Side-chain swaps in a nanobody directed at a Mesorhizobium plasmid stabilization protein

The target is a plasmid stabilization protein from Mesorhizobium.

Target sequence: MSYRVFFSRSAEEDFLSIIDFIAADNPARAFSFVDDLQRRVVELLAAFPKSGRSYGSFRYTVFGNYVVAYDIDETSKAVYVLLVSEGHRLWREVLDGRT

Starting nanobody sequence: QVKLEESGGGLVQAGGSLRLSCAASGSISSLSVMGWFRQAPGKEREFVADIYLRDGFTYYADSVKGRFTIYRDNYKNTVYLQMNSLKPEDTAVYYCNAGDGDRRKHYWGQGTQVTVSS

A model of the two together, with the target as the first chain:
């Protein structure tokens, strides 16, 4: 394992918002979708955190319709996930306001 | 601002078991993951196991899969590492680690020694 992946409270709230959006039809599917998304994010970013595209000092990558924005601390080999958003949204403005 | 206190280390014969504990205190509401690393003499610190605090997802190093279990106390900010079928190669100082995504920091405990005699 090259990097440890951590989530901000705001990023965890983003997951809850995704759960709420999907759960209107199927609550079990909403939880399983988000749990799978989180697992895929951790697996990719722990191994290949530099594969994301740049946005200022941050990076982002895409999982289906979702953008995941994060920061890398090379000194401590840590990745900090700061935002999970649908790609249609003004996620860059949201990210800038969180940082 | 976050303090991690490990306990449960000690001397045990090969094949035995130990349970490590890590208690977190301070500004801990924004911690997203807790876990364990270890460092044997003359080697680099290596990952052992993680548990994600939102959903309980766990991740293990290949060298400990099937022998070690990480889990969390529902009522305490404490994470445990149950270590079964211990081998001399598991001898190391075990360090608790916790990550705070809001502050972009992670924290280390002082370590607890585990010694497995052959």
């Amino acid at each position: 394992m090259s990097y440890r992946v951590f989530f901000s409270r705001s990023a965890e709230e983003d997951f809850l918002s995704i759960i709420d959006f999907i759960a209107a039809d199927n609550p079990a599917r909403a939880f399983s979708f988000v749990d799978d998304l989180q697992r895929r994010v951790v697996e990719l970013l722990a191994a290949f955190p530099k594969s994301g595209r740049s946005y200022g000092s941050f990076r982002y990558t895409v999982f289906g319709n979702y953008v995941v924005a994060y920061d890398i601390d090379e000194t401590s080999k840590a990745v900090y996930v700061l935002l999970v958003s649908e790609g249609h949204r003004l996620w860059r403005e949201v990210l800038d306001g969180r940082t | 601002q976050v303090k991690l206190e490990e306990s449960g280390g000690g001397l045990v014969q090969a094949g035995g078991s130990l349970r490590l504990s890590c208690a977190a205190s301070g500004s801990i509401s924004s911690l997203s993951v807790m876990g364990w690393f270890r460092q044997a003499p003359g080697k680099e610190r290596e990952f052992v196991a993680d548990i994600y605090l939102r959903d309980g997802f766990t991740y293990y190093a290949d060298s400990v899969k099937g022998r070690f279990t990480i889990y969390r106390d529902n009522y305490k900010n404490t994470v445990y590492l149950q270590m079964n079928s211990l081998k001399p190669e598991d001898t190391a100082v075990y360090y608790c680690n916790a990550g705070d995504g809001d502050r972009r920091k992670h924290y280390w405990g002082q370590g607890t020694q585990v010694t497995v005699s052959s």

All structures, and all judgments of whether a swap helps, harms or preserves binding, are computed rather than measured.

The binder is changed by R104G, in CDR3, and the predicted result is impaired binding. R104 forms a salt bridge with target D71, rests against target Y80 and hydrogen bonds to it through the backbone. The mutant cannot be placed reliably, so losing the arginine's contacts is only a likely explanation. The starting sequence remains the working design.

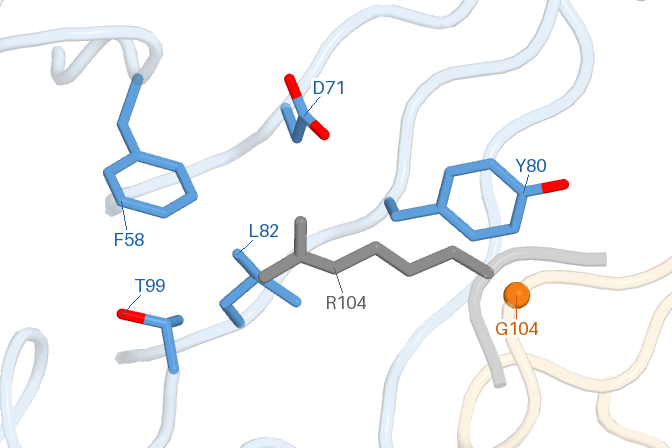
R104G near target D71, Y80 and L82, with the old side chain in gray, the new in orange and target residues in blue. Dashes in these pictures mark polar contacts in a single prediction; only those that persist from model to model count as bonds in the text.

Predicted affinity with R54L, in CDR2, improves on the working design. R54 touches target E12, pairs with D35 and hydrogen bonds to Q38. Leucine gives up the polar bonds and lies against target E12 and L16, while binder Y59 gains contact with target E43. Nonpolar contact may help, as may removing the long arginine. The swap is kept.

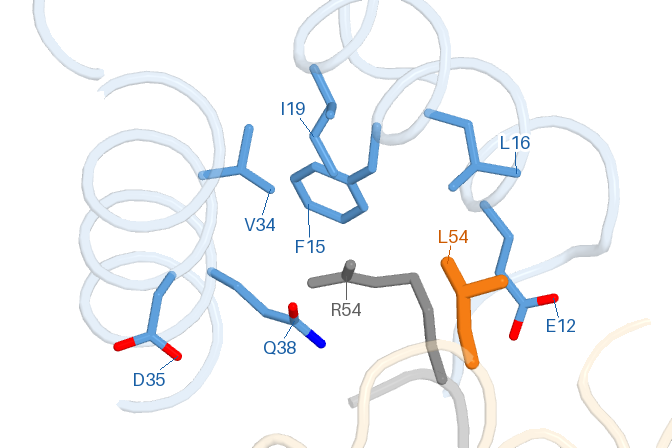
R54L among target E12, L16, D35 and Q38.

In the H106E mutant, modelled recognition of the target is far better. Both side chains at this CDR3 position touch target F6, but glutamate adds a salt bridge with target R4. Giving that arginine another polar partner plausibly explains the gain. H106E joins R54L in the working design.

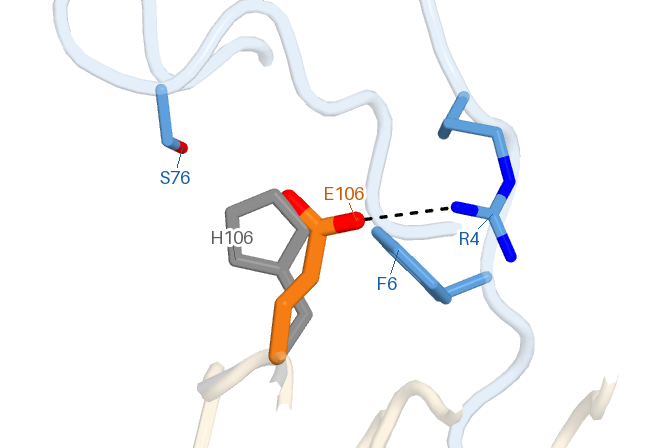
H106E beside target R4, F6 and S76.

The swap Y59D is made in CDR2, and binding is predicted to suffer severely. Tyrosine lies against target M1, V42 and E43, whereas aspartate finds no lasting partner. Contacts also shift elsewhere, but the likeliest causes are loss of the broad ring and introduction of negative charge near target E43. Y59 stays.

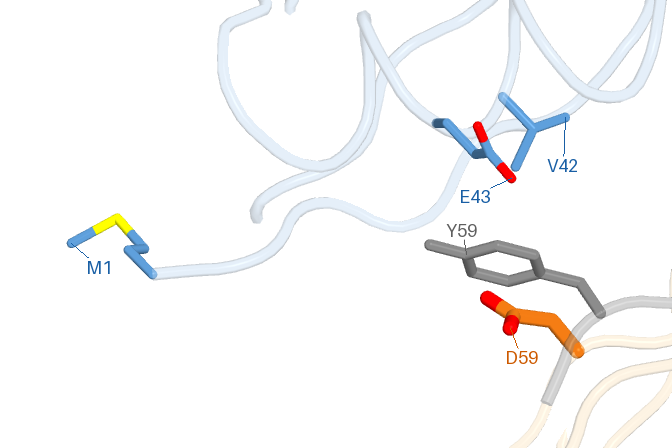
Y59D with target M1, V42 and E43.

Computed affinity with E106Y falls far below that of the working design. Tyrosine keeps contact with target F6 and hydrogen bonds to the backbone of target S76, but gives up the salt bridge to target R4. Binder S32 and Y52 also lose contacts. Engaging R4 appears to matter more than adding aromatic surface, and E106 is retained.

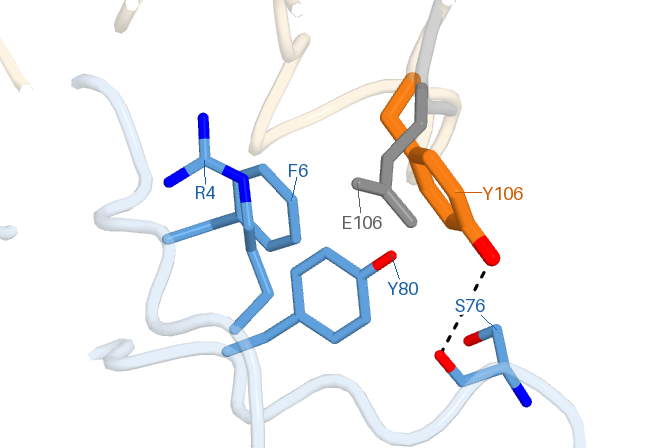
E106Y near target R4, F6, S76 and Y80.

In the L54N mutant, recognition is predicted to be poorer. Asparagine still touches target E12 but no longer reaches target L16. Its polar amide may suit this partly nonpolar helix surface less well than leucine does. The working design keeps L54.

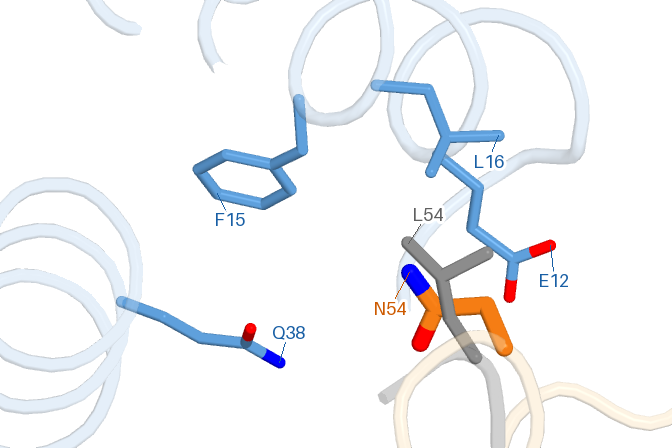
L54N with target E12, F15, L16 and Q38.

CDR1 is changed by S32V, with weaker binding as the expected consequence. Serine hydrogen bonds to the backbone of target F7. Valine, which has no hydroxyl, instead touches target E12, and its branched nonpolar side chain may be a poor match for these polar surroundings. The swap is dropped.

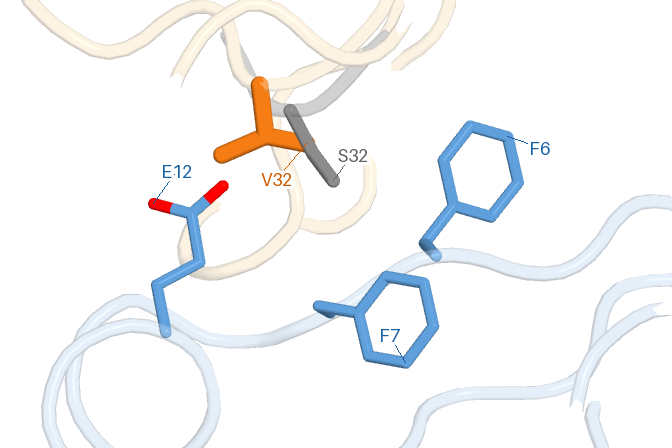
S32V beside target F6, F7 and E12.

Modelled affinity with G101S, in CDR3, declines sharply from the working design. Glycine only grazes target F6, F7, S8 and Y80. Serine gains a hydrogen bond to the backbone of target F7, but binder S32 loses its own, and binder Y52 and F57 lose contact with target V42. Even a small side chain seems to disturb the fit, so G101 stays.

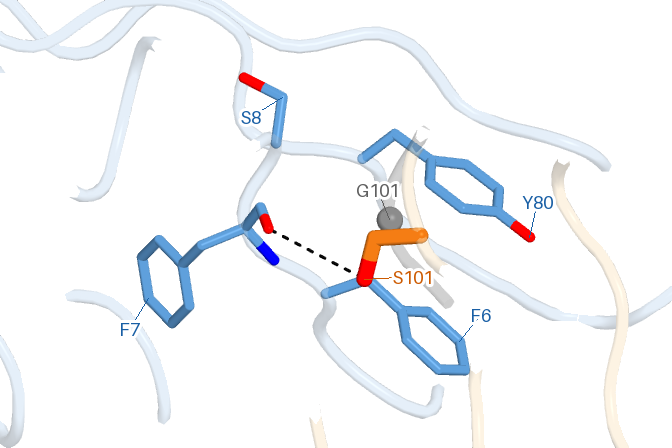
G101S among target F6, F7, S8 and Y80.

In the F57Y mutant, predicted recognition is essentially intact. This CDR2 ring keeps its contacts with target R39 and V42 but leaves Q38. Binder Y59 loses target V42 and E43, while binder S32 settles against target F7. The added hydroxyl brings no evident benefit, and F57 is retained.

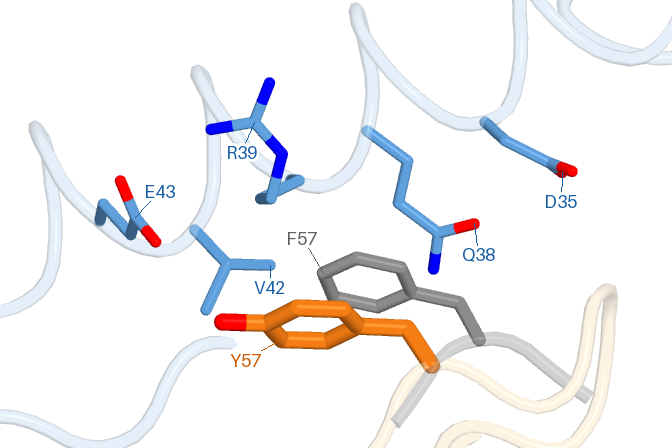
F57Y alongside target Q38, R39, V42 and E43.

The binder is changed by D55T, in CDR2, and the computed effect is enhanced binding. Aspartate makes only glancing contact with target Q38. Threonine hydrogen bonds to Q38 and fits against both it and target F15, while binder F57 gains contact with target D35. Its hydroxyl and methyl groups probably suit this mixed surface, and removing a negative charge near D35 may also help. D55T enters the working design.

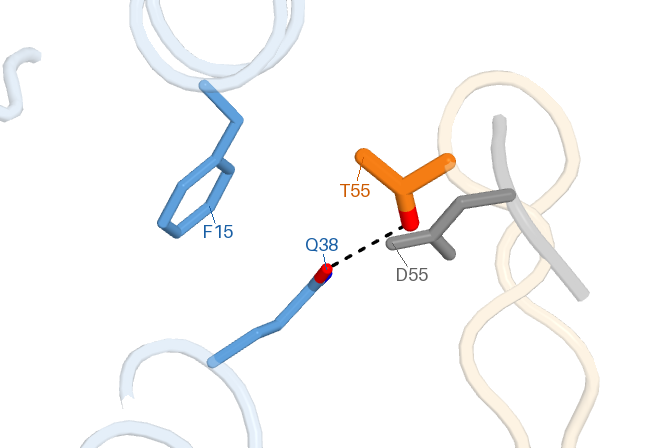
D55T with target F15 and Q38.

Expected affinity with G101L drops well below that of the working design, a large loss. Leucine contacts target F7 and S8, and binder T55 gains bonds to target E12. However, binder S32 and D102 lose their hydrogen bonds to the target backbone at F7 and R9, and binder Y52 leaves target V42. As with serine, there seems to be too little room for a side chain. Glycine is kept.

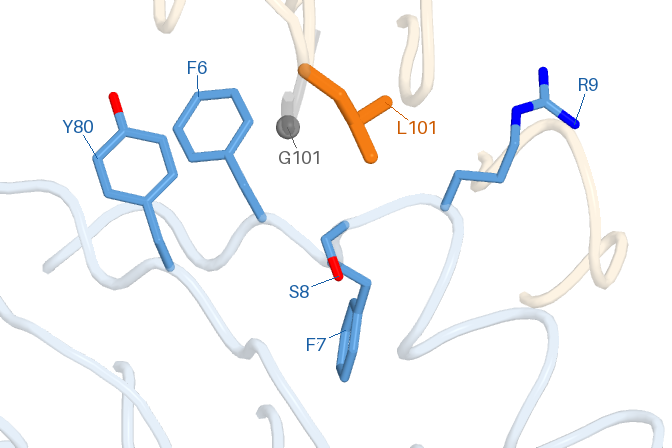
G101L near target F7, S8, R9 and Y80.

In the E106Q mutant, computed recognition is about the same. Glutamine touches target F6 and replaces the salt bridge to target R4 with a hydrogen bond. This suggests that a polar link to R4, which histidine and tyrosine both lack, matters more than the charge itself. The working design continues with E106.

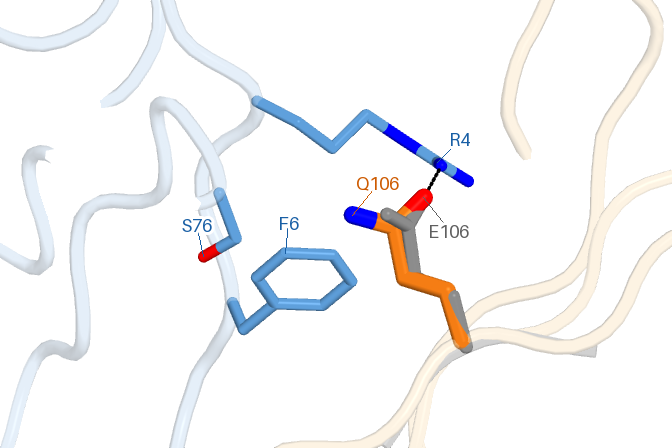
E106Q beside target R4, F6 and S76.

The swap G35F is made in CDR1, and binding is predicted to weaken. Glycine scarcely meets target R4, whereas phenylalanine presses against target R4 and F6. Binder D50 loses its salt bridge to R4, and binder T55 loses its contact with target F15 and its hydrogen bond to Q38. The ring probably displaces more useful interactions than it supplies, and it is not kept.

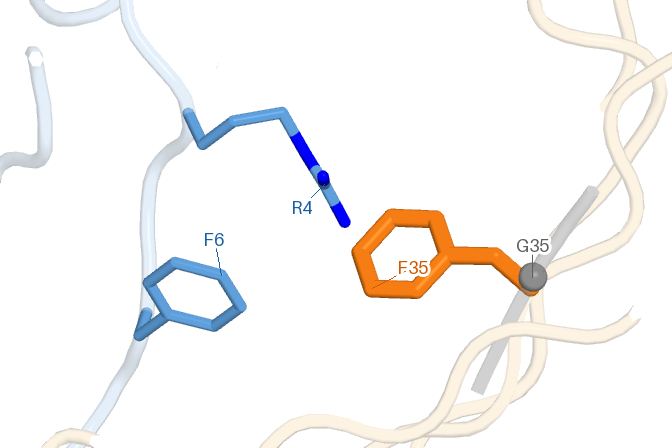
G35F with target R4 and F6.

Predicted affinity with S32R shows no real departure from the working design. Arginine gives up the hydrogen bond to target F7 and lies along target R9 and E12, close to the like charge of R9. Binder S29 also loses its backbone bond to R9. The new contacts may offset these costs in a way that the shorter valine cannot. S32 stays.

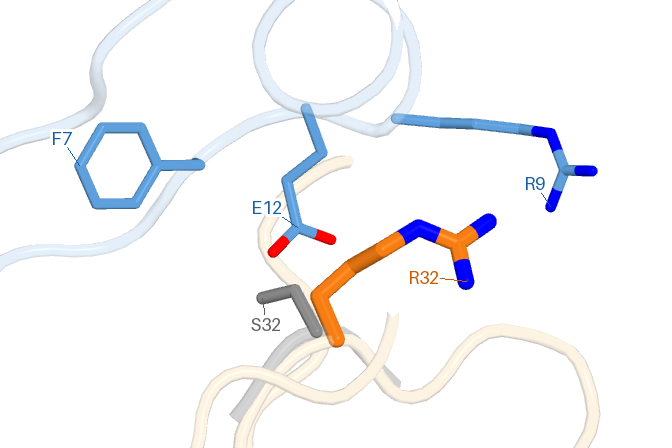
S32R near target F7, R9 and E12.

In the S29L mutant, modelled recognition is poorer. This CDR1 residue hydrogen bonds to target R9 through its own backbone with either side chain, so the contacts do not explain the decline. Serine is retained.

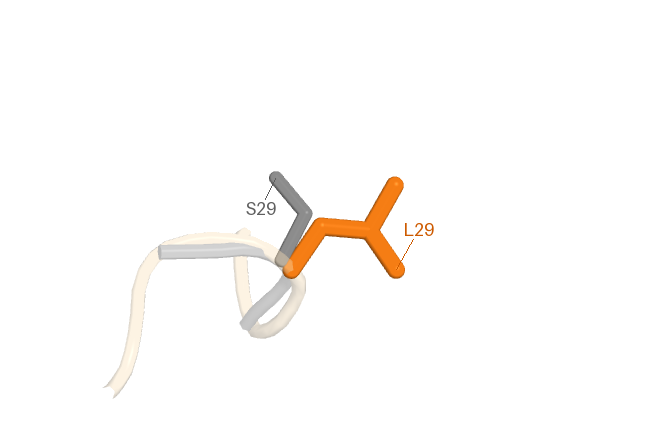
S29L, with no target residue near enough to be drawn.

The binder is changed by L54S, with no net effect predicted on binding. Serine touches target E12 but not L16, and binder S32 loses its bond to target F7. Asparagine also loses L16 yet fares worse, so that contact alone cannot explain the preferences here, although the asparagine mutant lacks T55. L54 stays.

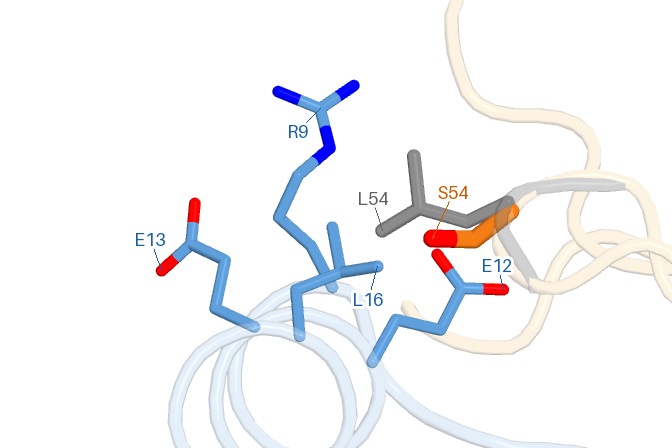
L54S among target R9, E12, E13 and L16.

Computed affinity with S30Y, in CDR1, declines from the working design. Both serine and tyrosine merely brush target R9, while binder S32 loses its hydrogen bond to target F7. The larger side chain may unsettle the loop without adding anything to the interface. The swap is discarded.

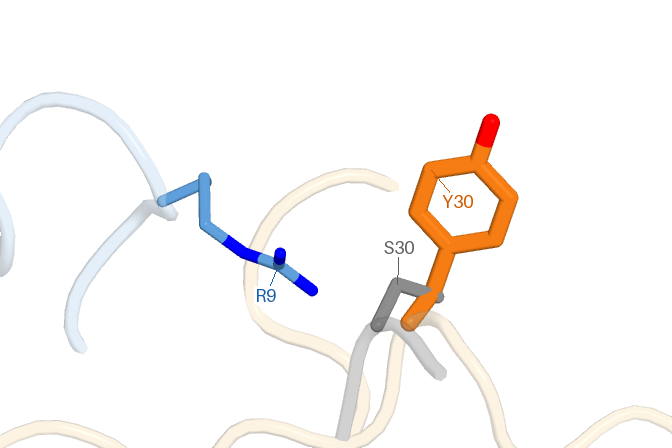
S30Y beside target R9.

The best design overall carries R54L, D55T and H106E. It is predicted to bind far better than the starting nanobody, and its interface is modelled with confidence.

Final sequence: QVKLEESGGGLVQAGGSLRLSCAASGSISSLSVMGWFRQAPGKEREFVADIYLLTGFTYYADSVKGRFTIYRDNYKNTVYLQMNSLKPEDTAVYYCNAGDGDRRKEYWGQGTQVTVSS

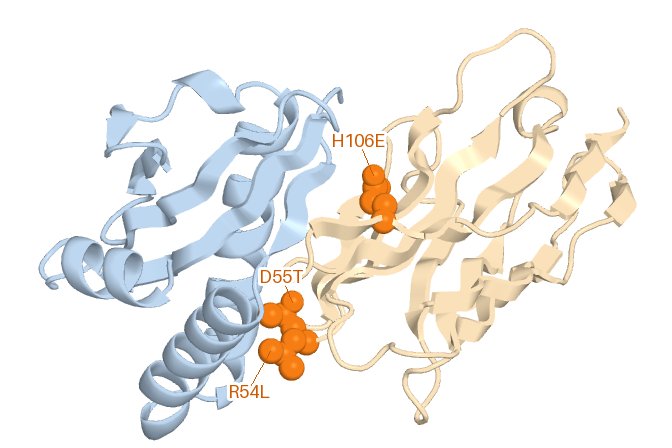
The final complex, with the target in pale blue, the binder in pale orange and the side chains changed by R54L, D55T and H106E as orange spheres.

The predictions favor a binder that engages both the target's strand around R4 to F7 and the neighboring helices. Target R4 is met by binder F37, D50, N97 and position 106, where glutamate or glutamine is preferred to histidine or tyrosine. Binder V33 covers target F6, while binder S32, Y52 and D102 hydrogen bond to the target backbone. Arginine at binder position 104 suits target D71 and Y80.

Against the helices, the predictions favor leucine or serine over arginine or asparagine at binder position 54, threonine over aspartate at 55, phenylalanine or tyrosine at 57, and tyrosine over aspartate at 59. They disfavor side chains at binder G101, bulk at G35, S29 or S30, and valine at S32. A new contact tends to help most when the surrounding polar bonds survive it.